The target is a type II toxin-antitoxin system RelE/ParE family toxin from Thomasclavelia ramosa.

Target sequence: MYMEESKYKVVITDQANEDIENILDYIDRNFYNPDINEKLVSMLETQVKTLSLFPEINRVRLVRKERDIRVAMLMNYLICYYIDYEKNTVNIIRVFHELEDYEYKLVVH

Starting nanobody, numbered sequentially along its chain: EVQLQASGGGFVQPGGSLRLSCAASGSTSNVYRTGWFRQAPGKEREFVSAIDSGPSGTSYYADSVKGRFTISRDNSKNTVYLQMNSLRAEDTATYYCAPAYSTSGRGGSVYWGQGTQVTVSS

Backbone model:
């Protein structure tokens, strides 16, 4: 049976969307420079494209309850995700600032 | 398991051209996509271009290189090429090639190897 060529669908969870919105709101309130937000959004789109093509490009950083958690860098932020090989999805679950202790904060119950 | 070796880098003036090669050895049956990435000192490694192994040979490009770079493959030689035209100083980097595997659950890190240096300077 031929191995199917695939492009992974990137799914951003509700919590990850909330993380992103909070980051954009913080930048908007504290730096008064819309170019920073535009750059962040553009870089996020680039990361989504990269992950859809090479979901395994970033190494596994954490193992939590059957999930291999990987981390992609985006400016000062860390995109935490896992791959669902059955659904061919990349699931972005959290976005943390690089100075946060994401290993401590990322808990899967 | 596949081993990928990038080569063909060099020293070139702005506006010049180079062709990089990514030669595969070992088994390629599980590789469904080969990509080019680059890393300049002090920067994160970034996606440049990729090509699918299947019959369509779909190609992908980062916006920063569209129209200047062309990816291609020669399956009889297990080699992927990156033709880089209209080179700019910001293209200066070490270039790496990497596989995407169709077999799930591989885990671990990509082995980037030494890559091939491209230097664009007047």
């Amino acid at each position: 049976m031929y191995m199917e060529e695939s492009k992974y669908k990137v799914v951003i969870t509700d919590q990850a969307n909330e993380d992103i919105e909070n980051i954009l709101d913080y930048i908007d309130r504290n730096f008064y420079n819309p170019d920073i937000n535009e750059k962040l959004v553009s870089m996020l789109e680039t990361q989504v494209k990269t992950l859809s093509l090479f979901p395994e490009i970033n190494r596994v950083r954490l193992v939590r309850k059957e999930r291999d958690i990987r981390v992609a860098m985006l400016m000062n932020y860390l995109i935490c995700y896992y791959i669902d090989y059955e659904k061919n999805t990349v699931n972005i679950i959290r976005v943390f600032h690089e100075l946060e202790d994401y290993e401590y904060k990322l808990v899967v119950h | 398991e596949v081993q990928l070796q990038a080569s063909g880098g060099g020293f070139v003036q702005p506006g010049g051209s180079l062709r990089l090669s990514c030669a595969a050895s070992g088994s390629t049956s599980n590789v469904y996509r080969t990509g080019w990435f680059r890393q300049a000192p002090g920067k994160e490694r970034e996606f440049v271009s990729a090509i699918d192994s299947g019959p369509s040979g779909t190609s992908y490009y980062a916006d920063s290189v569209k129209g200047r770079f062309t990816i291609s493959r020669d399956n009889s030689k297990n080699t992927v090429y990156l033709q880089m035209n209209s080179l700019r100083a910001e293209d200066t980097a070490t270039y790496y090639c990497a596989p995407a595997y169709s077999t799930s659950g591989r885990g671990g890190s990509v082995y980037w190897g030494q890559g091939t240096q491209v230097t664009v300077s007047s």

All structures and binding outcomes here are predictions from modeled complexes, not measurements.

How would the binder edits Y32N and G35Y, both in CDR1, change the interaction with the target?

Prediction: They would weaken it greatly, so the starting nanobody remains the working design. Binder Y32 rests against target S6, while G35 grazes target F54. The variant cannot be placed reliably, perhaps because tyrosine needs room that glycine does not.

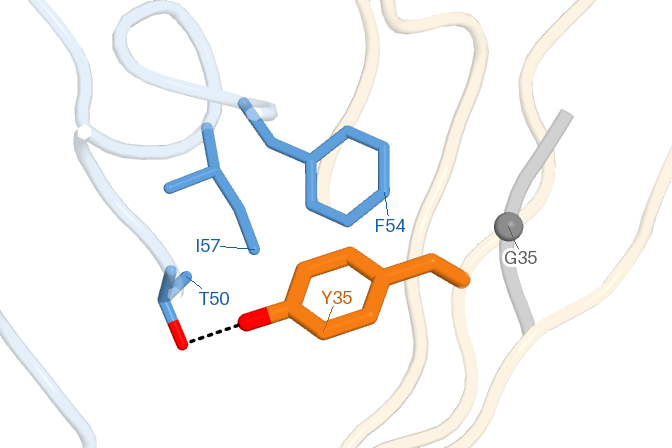
G35Y is shown with target T50, F54 and I57, with the old residue gray, the new one orange and the target's residues blue. Dashes in these pictures mark polar contacts in a single prediction; the text follows the consensus of the predictions, so the two can differ.

Is binding gained or reduced with T34I, D52E, S102D and R106Y?

Prediction: Sharply reduced, and the edits are dropped. In CDR2, D52 sits near the like charge of target E5, whereas E52 forms a salt bridge with target R59. But the binder shifts: the other edited residues lose their light contacts, its R33 loses a hydrogen bond to the target S6 backbone, and its E44 leaves target M73. The new charge pair apparently cannot compensate.

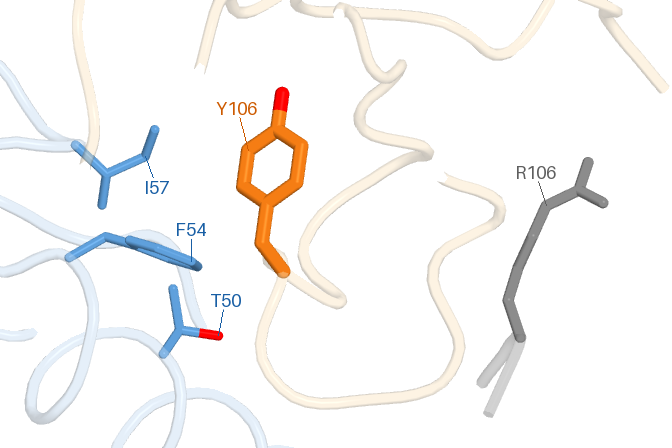
R106Y is shown with target T50, F54 and I57, the old binder laid onto the new pose.

Does the variant with R33M and G105S bind more tightly or more loosely than the working design?

Prediction: Far more loosely, so neither edit stays. R33 in CDR1 hydrogen-bonds to the backbone of target S6 and L53 and lies against target L53 and F54. Methionine is long but cannot donate those bonds, which may explain why no dependable pose emerges, though the CDR3 edit could contribute.

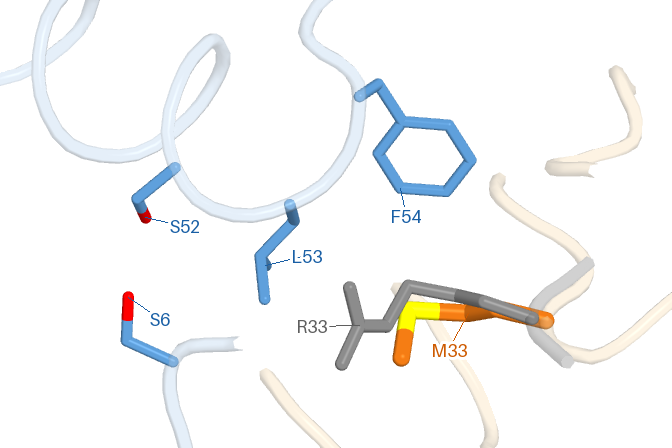
R33M is shown with target S6, S52, L53 and F54.

How would G35V and S102F change the interaction?

Prediction: They would weaken it greatly and are set aside. Binder G35 and S102 only brush target F54 and M3, respectively. Both replacements add hydrophobic bulk that may not fit, but the modeled complex is too uncertain to tell.

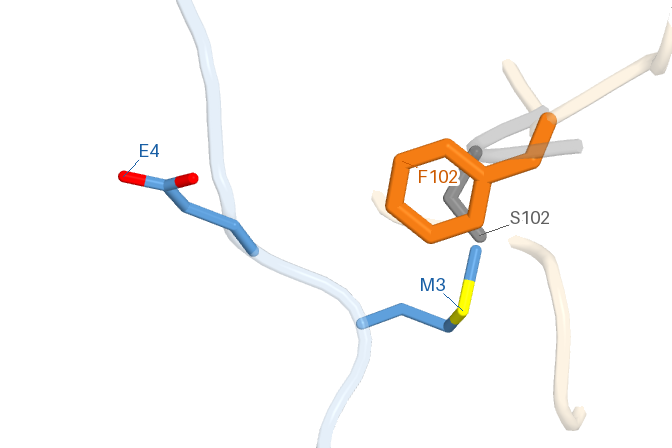
S102F is overlaid on the earlier pose, with target M3 and E4.

Is binding gained or reduced with R33S and G54A?

Prediction: Greatly reduced; the working design stands. Binder S33 lacks arginine's hydrogen bonds to the target backbone and only skims target F54, while CDR2 position 54 has no stable contact either way. New hydrogen bonds appear elsewhere, but they seem not to replace arginine's reach.

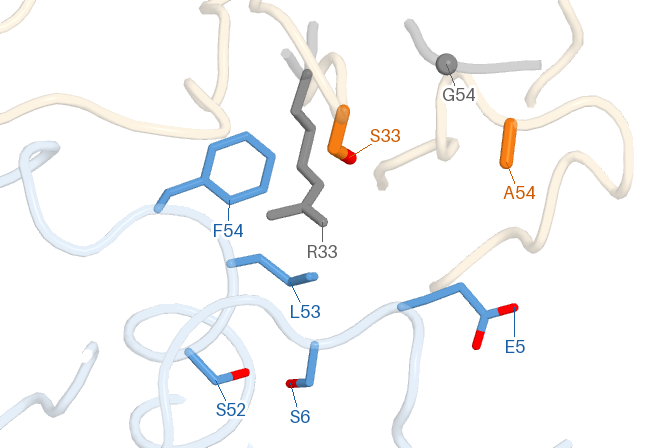
R33S and G54A are shown with target S6, L53 and F54.

Does a binder carrying N30G, R33F, S102P and R106N hold the target more tightly or more loosely?

Prediction: Much more loosely, and it is discarded. No trustworthy pose is found. Phenylalanine cannot supply the side-chain hydrogen bonds of binder R33, and proline restricts the CDR3 backbone, so there is more than one plausible cause.

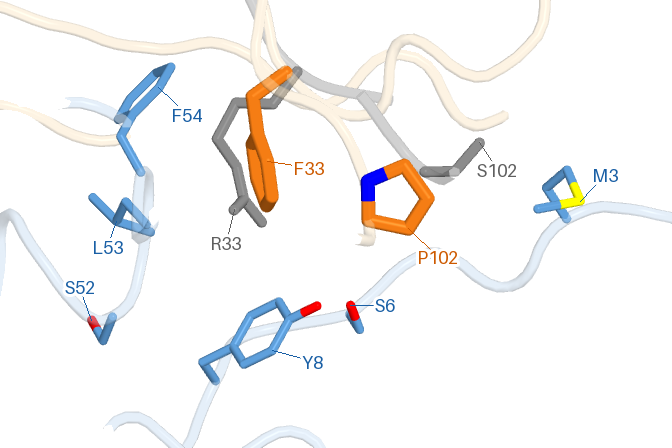
R33F and S102P are overlaid on the earlier pose, with target M3, S6, L53 and F54.

What would S53L and A100G do to the interaction?

Prediction: They would strengthen it, and both enter the working design. Binder position 53, in CDR2, has no stable contact before or after. In CDR3, removing the A100 methyl group turns packing against target F54 into a light touch. Meanwhile binder Y60 gains contact with target K7, and binder Y101 with target E56, so the benefit may be indirect.

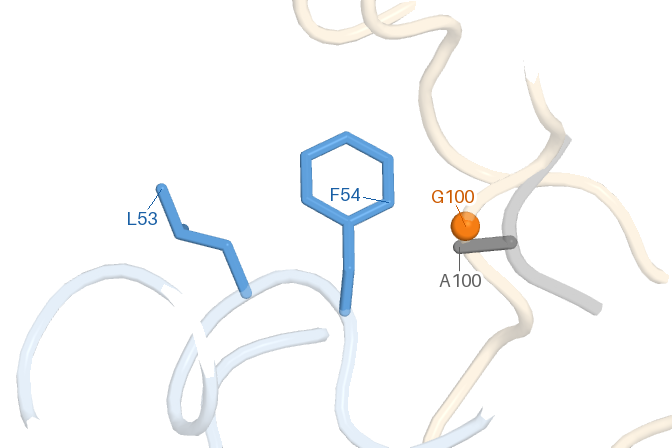
A100G is shown with target L53 and F54.

Is binding gained or reduced when Y32F, T34V, G35S and T103P are added?

Prediction: Reduced by a wide margin, so none is kept. In the working design, Y32 lies against target Y2 and M3, and T103 against target S6, Y8 and N88. Proline could distort that CDR3 contact, or serine could crowd target F54, but the variant gives no reliable structure to check.

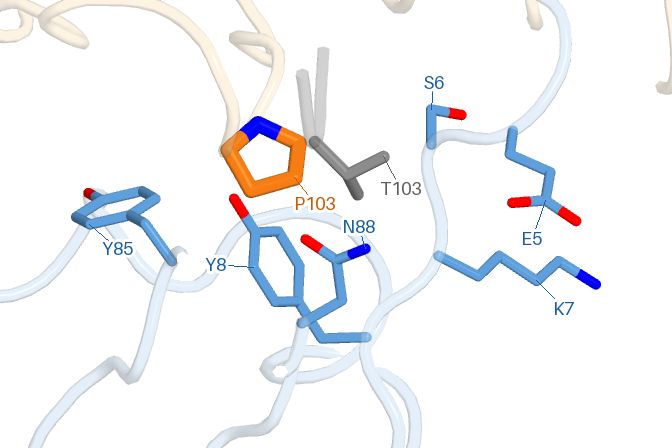
T103P is overlaid on the earlier pose, with target S6, Y8 and N88.

Would S29G, R33F, D52N and T103A make binding tighter or looser?

Prediction: Far looser, and the edits are rejected. This step removes the hydrogen-bonding group of binder R33 and trims T103, which nestles against target S6, Y8 and N88. Either loss might account for the lack of a settled pose.

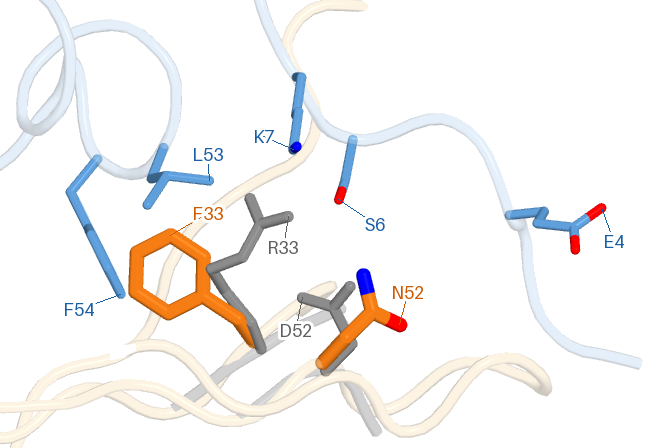
R33F and D52N are overlaid on the earlier pose, with target E4, S6, L53 and F54.

How would N30G and V31I change the interaction?

Prediction: They would weaken it and are not adopted. Neither CDR1 position steadily touches the target before or after, so local contacts do not explain the result. The visible loss is in CDR3, where Y101 parts from target E56.

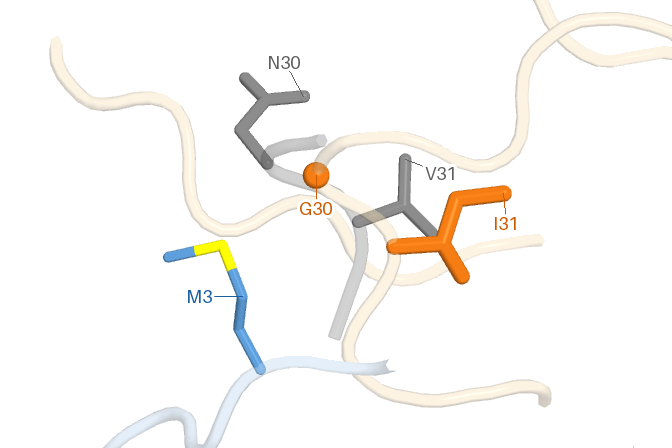
V31I and N30G are shown with target M3.

Is binding gained or reduced with Y32K, P55S, A98K and G107E?

Prediction: Reduced; the working design is unchanged. Binder K32 gains a hydrogen bond to the target S6 backbone, but the packing of binder Y32 and P55 against target Y2 disappears. In CDR3, E107 brings a negative charge close to target D68. Lost packing and repulsion may together outweigh the gains.

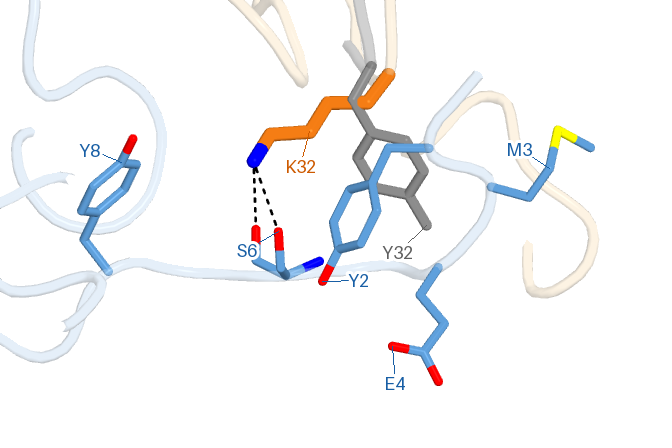
Y32K is shown with target Y2, M3 and S6.

Does the variant with R33K, G105D, G108D and V110K bind more tightly or more loosely?

Prediction: Far more loosely, so it is dropped. The model finds no convincing placement. Lysine keeps the charge of binder R33 but lacks its flat, branched hydrogen-bonding group. The new CDR3 aspartates may also be unwelcome, since binder G108 sits beside the acidic target E56.

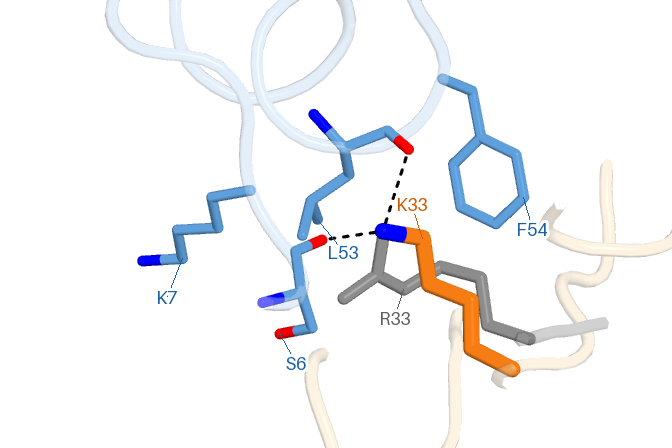
R33K is shown with target S6, K7, L53 and F54.

How would Y32T, P99F, Y101F and S102G affect the interaction?

Prediction: They would weaken it and are left behind. The binder shifts, and its T32 meets target M3 and E5 where tyrosine met Y2 and M3. In CDR3, F101 lacks tyrosine's hydroxyl and loses contact with target E56. Added framework contacts with target K49 and L53 seem insufficient to offset this.

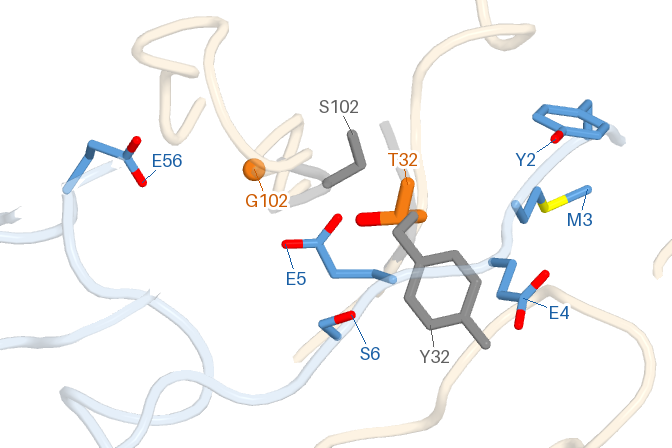
Y32T and S102G are shown with target Y2, M3, E5 and E56.

Is binding gained or reduced with Y32F, P55S, R106F and G108K?

Prediction: Heavily reduced, and nothing carries forward. Binder positions 32 and 55 both give up packing against target Y2 and end up by target E5. In CDR3, the backbone hydrogen bond from position 106 to target Y85 vanishes, and K108 makes only glancing contacts. Losses across several loops may add up.

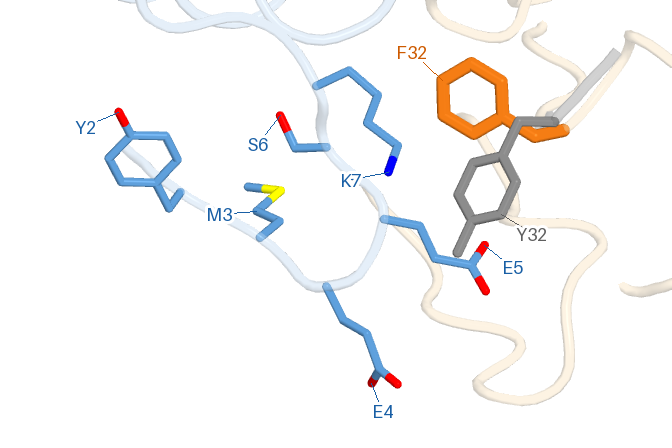
Y32F is shown with target Y2, M3 and E5.

With Y32R, P99G, Y101F and R106Q, is binding tighter or looser than in the working design?

Prediction: Neither; it is about the same, and the edits are not taken up. Binder R32, F101 and Q106 keep only faint contacts, around target M3, E56 and Y85 respectively. Framework F47 gains packing against target K49 and L53, and framework Y61 a backbone hydrogen bond to that lysine, possibly balancing the losses.

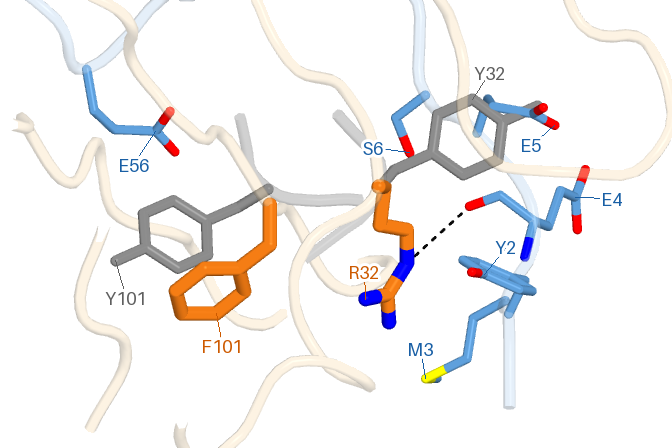
Y32R and Y101F are shown with target M3, E4, E5 and E56.

How would S29G and G108T change the interaction?

Prediction: They would weaken it, so neither stays. Binder position 29 has no lasting contact either way, and T108 loses glycine's slight touch on target E56. Binder V110 gains target I57, but binder Y60 leaves target K7. Threonine may restrict a CDR3 shape that glycine allows.

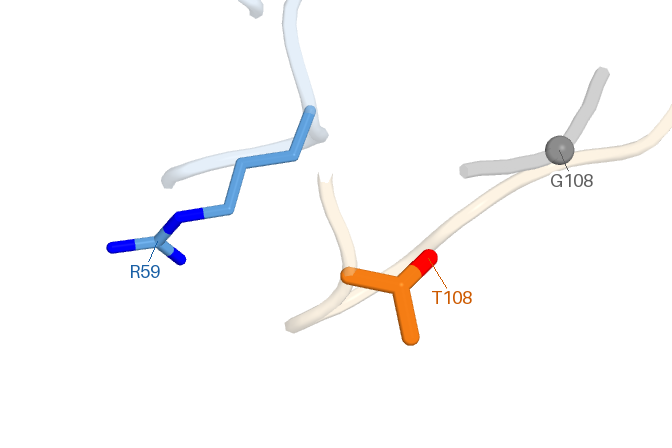
G108T is shown with target R59, the old binder laid onto the new pose.

Is binding gained or reduced with Y32H, R33Y, D52S and G100F?

Prediction: Greatly reduced, and the variant is discarded. The binder adopts a different pose, with its Y33 hydrogen-bonding to target N76 and Y77 and its F100 lying against target Y26, N30 and F31. These contacts look attractive but apparently do not replace the hold of binder R33 around target L53 and F54.

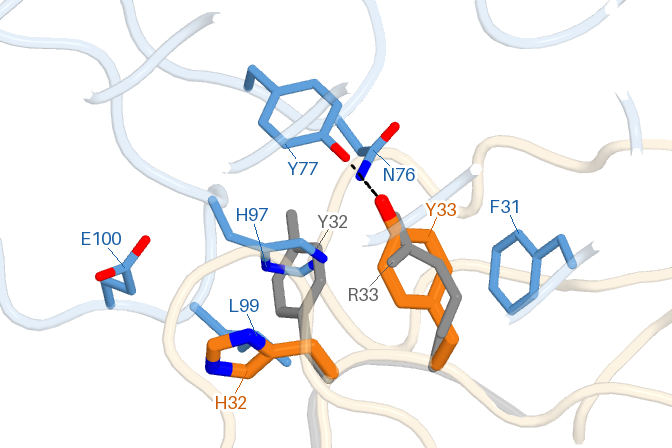
R33Y and Y32H are shown with target F31, N76, Y77 and H97, the old binder laid onto the new pose.

Does the variant with V31I, P55S, G100A and S109G bind more tightly or more loosely?

Prediction: More tightly, and it becomes the working design. Binder I31 settles against target Y2, S55 trades proline's contact with that ring for hydrogen bonds to target E4, and the restored A100 methyl meets target F54. Binder G109 skims target residues E56 to R59, perhaps letting CDR3 lie closer. The pose shifts, and binder R33 gives up its bond to target S6. No single edit can take the credit: V31I and P55S also appear in steps predicted to weaken binding.

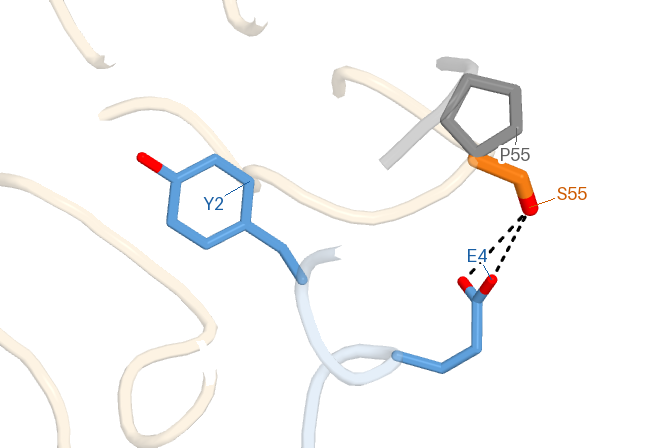
P55S is shown with target Y2 and E4.

How would T34I, D52H, G107M and V110W change the interaction?

Prediction: They would weaken it greatly and are not kept. In the working design, G107 and V110 form backbone-to-backbone hydrogen bonds with target V60 and I57, respectively. Both bonds disappear, plausibly because larger side chains prevent so close an approach. The binder shifts, and CDR1 also loses packing against target Y2 and M3.

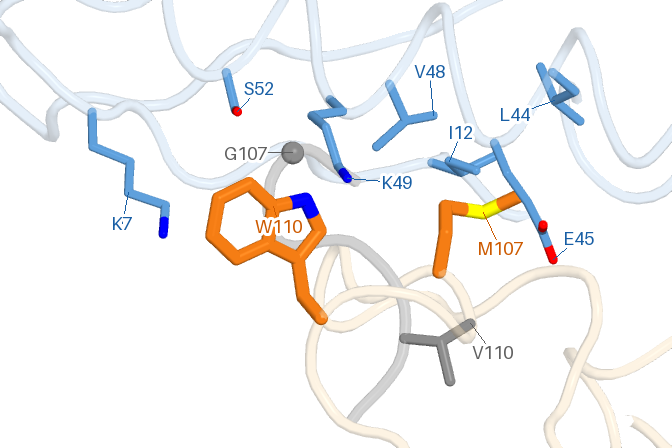
G107M and V110W are shown with target I12, V48 and K49, the old binder laid onto the new pose.

The best design overall carries V31I, S53L, P55S and S109G, with position 100 back at alanine, and is predicted to bind far better than the starting nanobody.

Final sequence: EVQLQASGGGFVQPGGSLRLSCAASGSTSNIYRTGWFRQAPGKEREFVSAIDLGSSGTSYYADSVKGRFTISRDNSKNTVYLQMNSLRAEDTATYYCAPAYSTSGRGGGVYWGQGTQVTVSS

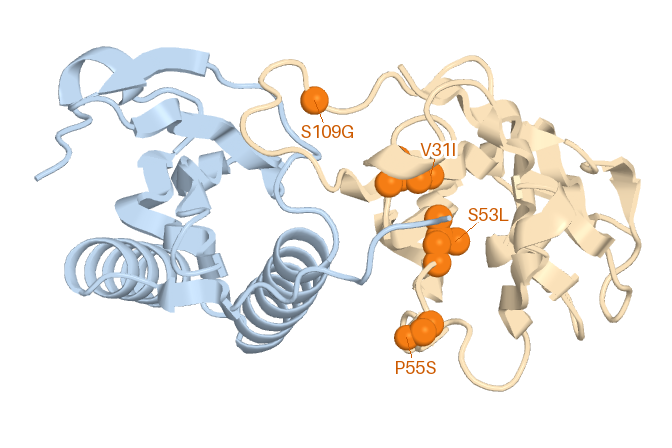
The final complex is shown with the target pale blue, the binder pale orange and the side chains that differ from the start as orange spheres.

The predictions favor a binder that covers the hydrophobic target residues L53, F54 and I57 with framework aromatics (F37, F47, Y60 and W112) and small residues (A50, and alanine or glycine at 100). They also favor arginine at binder position 33, which both packs against this patch and hydrogen-bonds to its backbone. Every step replacing binder R33 or G35 is predicted to bind far worse, although other edits always accompany those changes.

Around that core, the modeled target offers its Y2 ring to binder T28, I31 and L53, its M3 to binder Y32, and its acidic E4 and E5 to the small hydrogen-bonding binder residues S55 and S56. CDR3 works largely through its backbone, with G105, R106, G107 and V110 bonding to target E56, I57, V60, R70 and Y85. The predictions therefore favor keeping glycine at binder positions 105 and 107 to 109 and a compact hydrophobic residue at 110, while avoiding added bulk or negative charge along that stretch.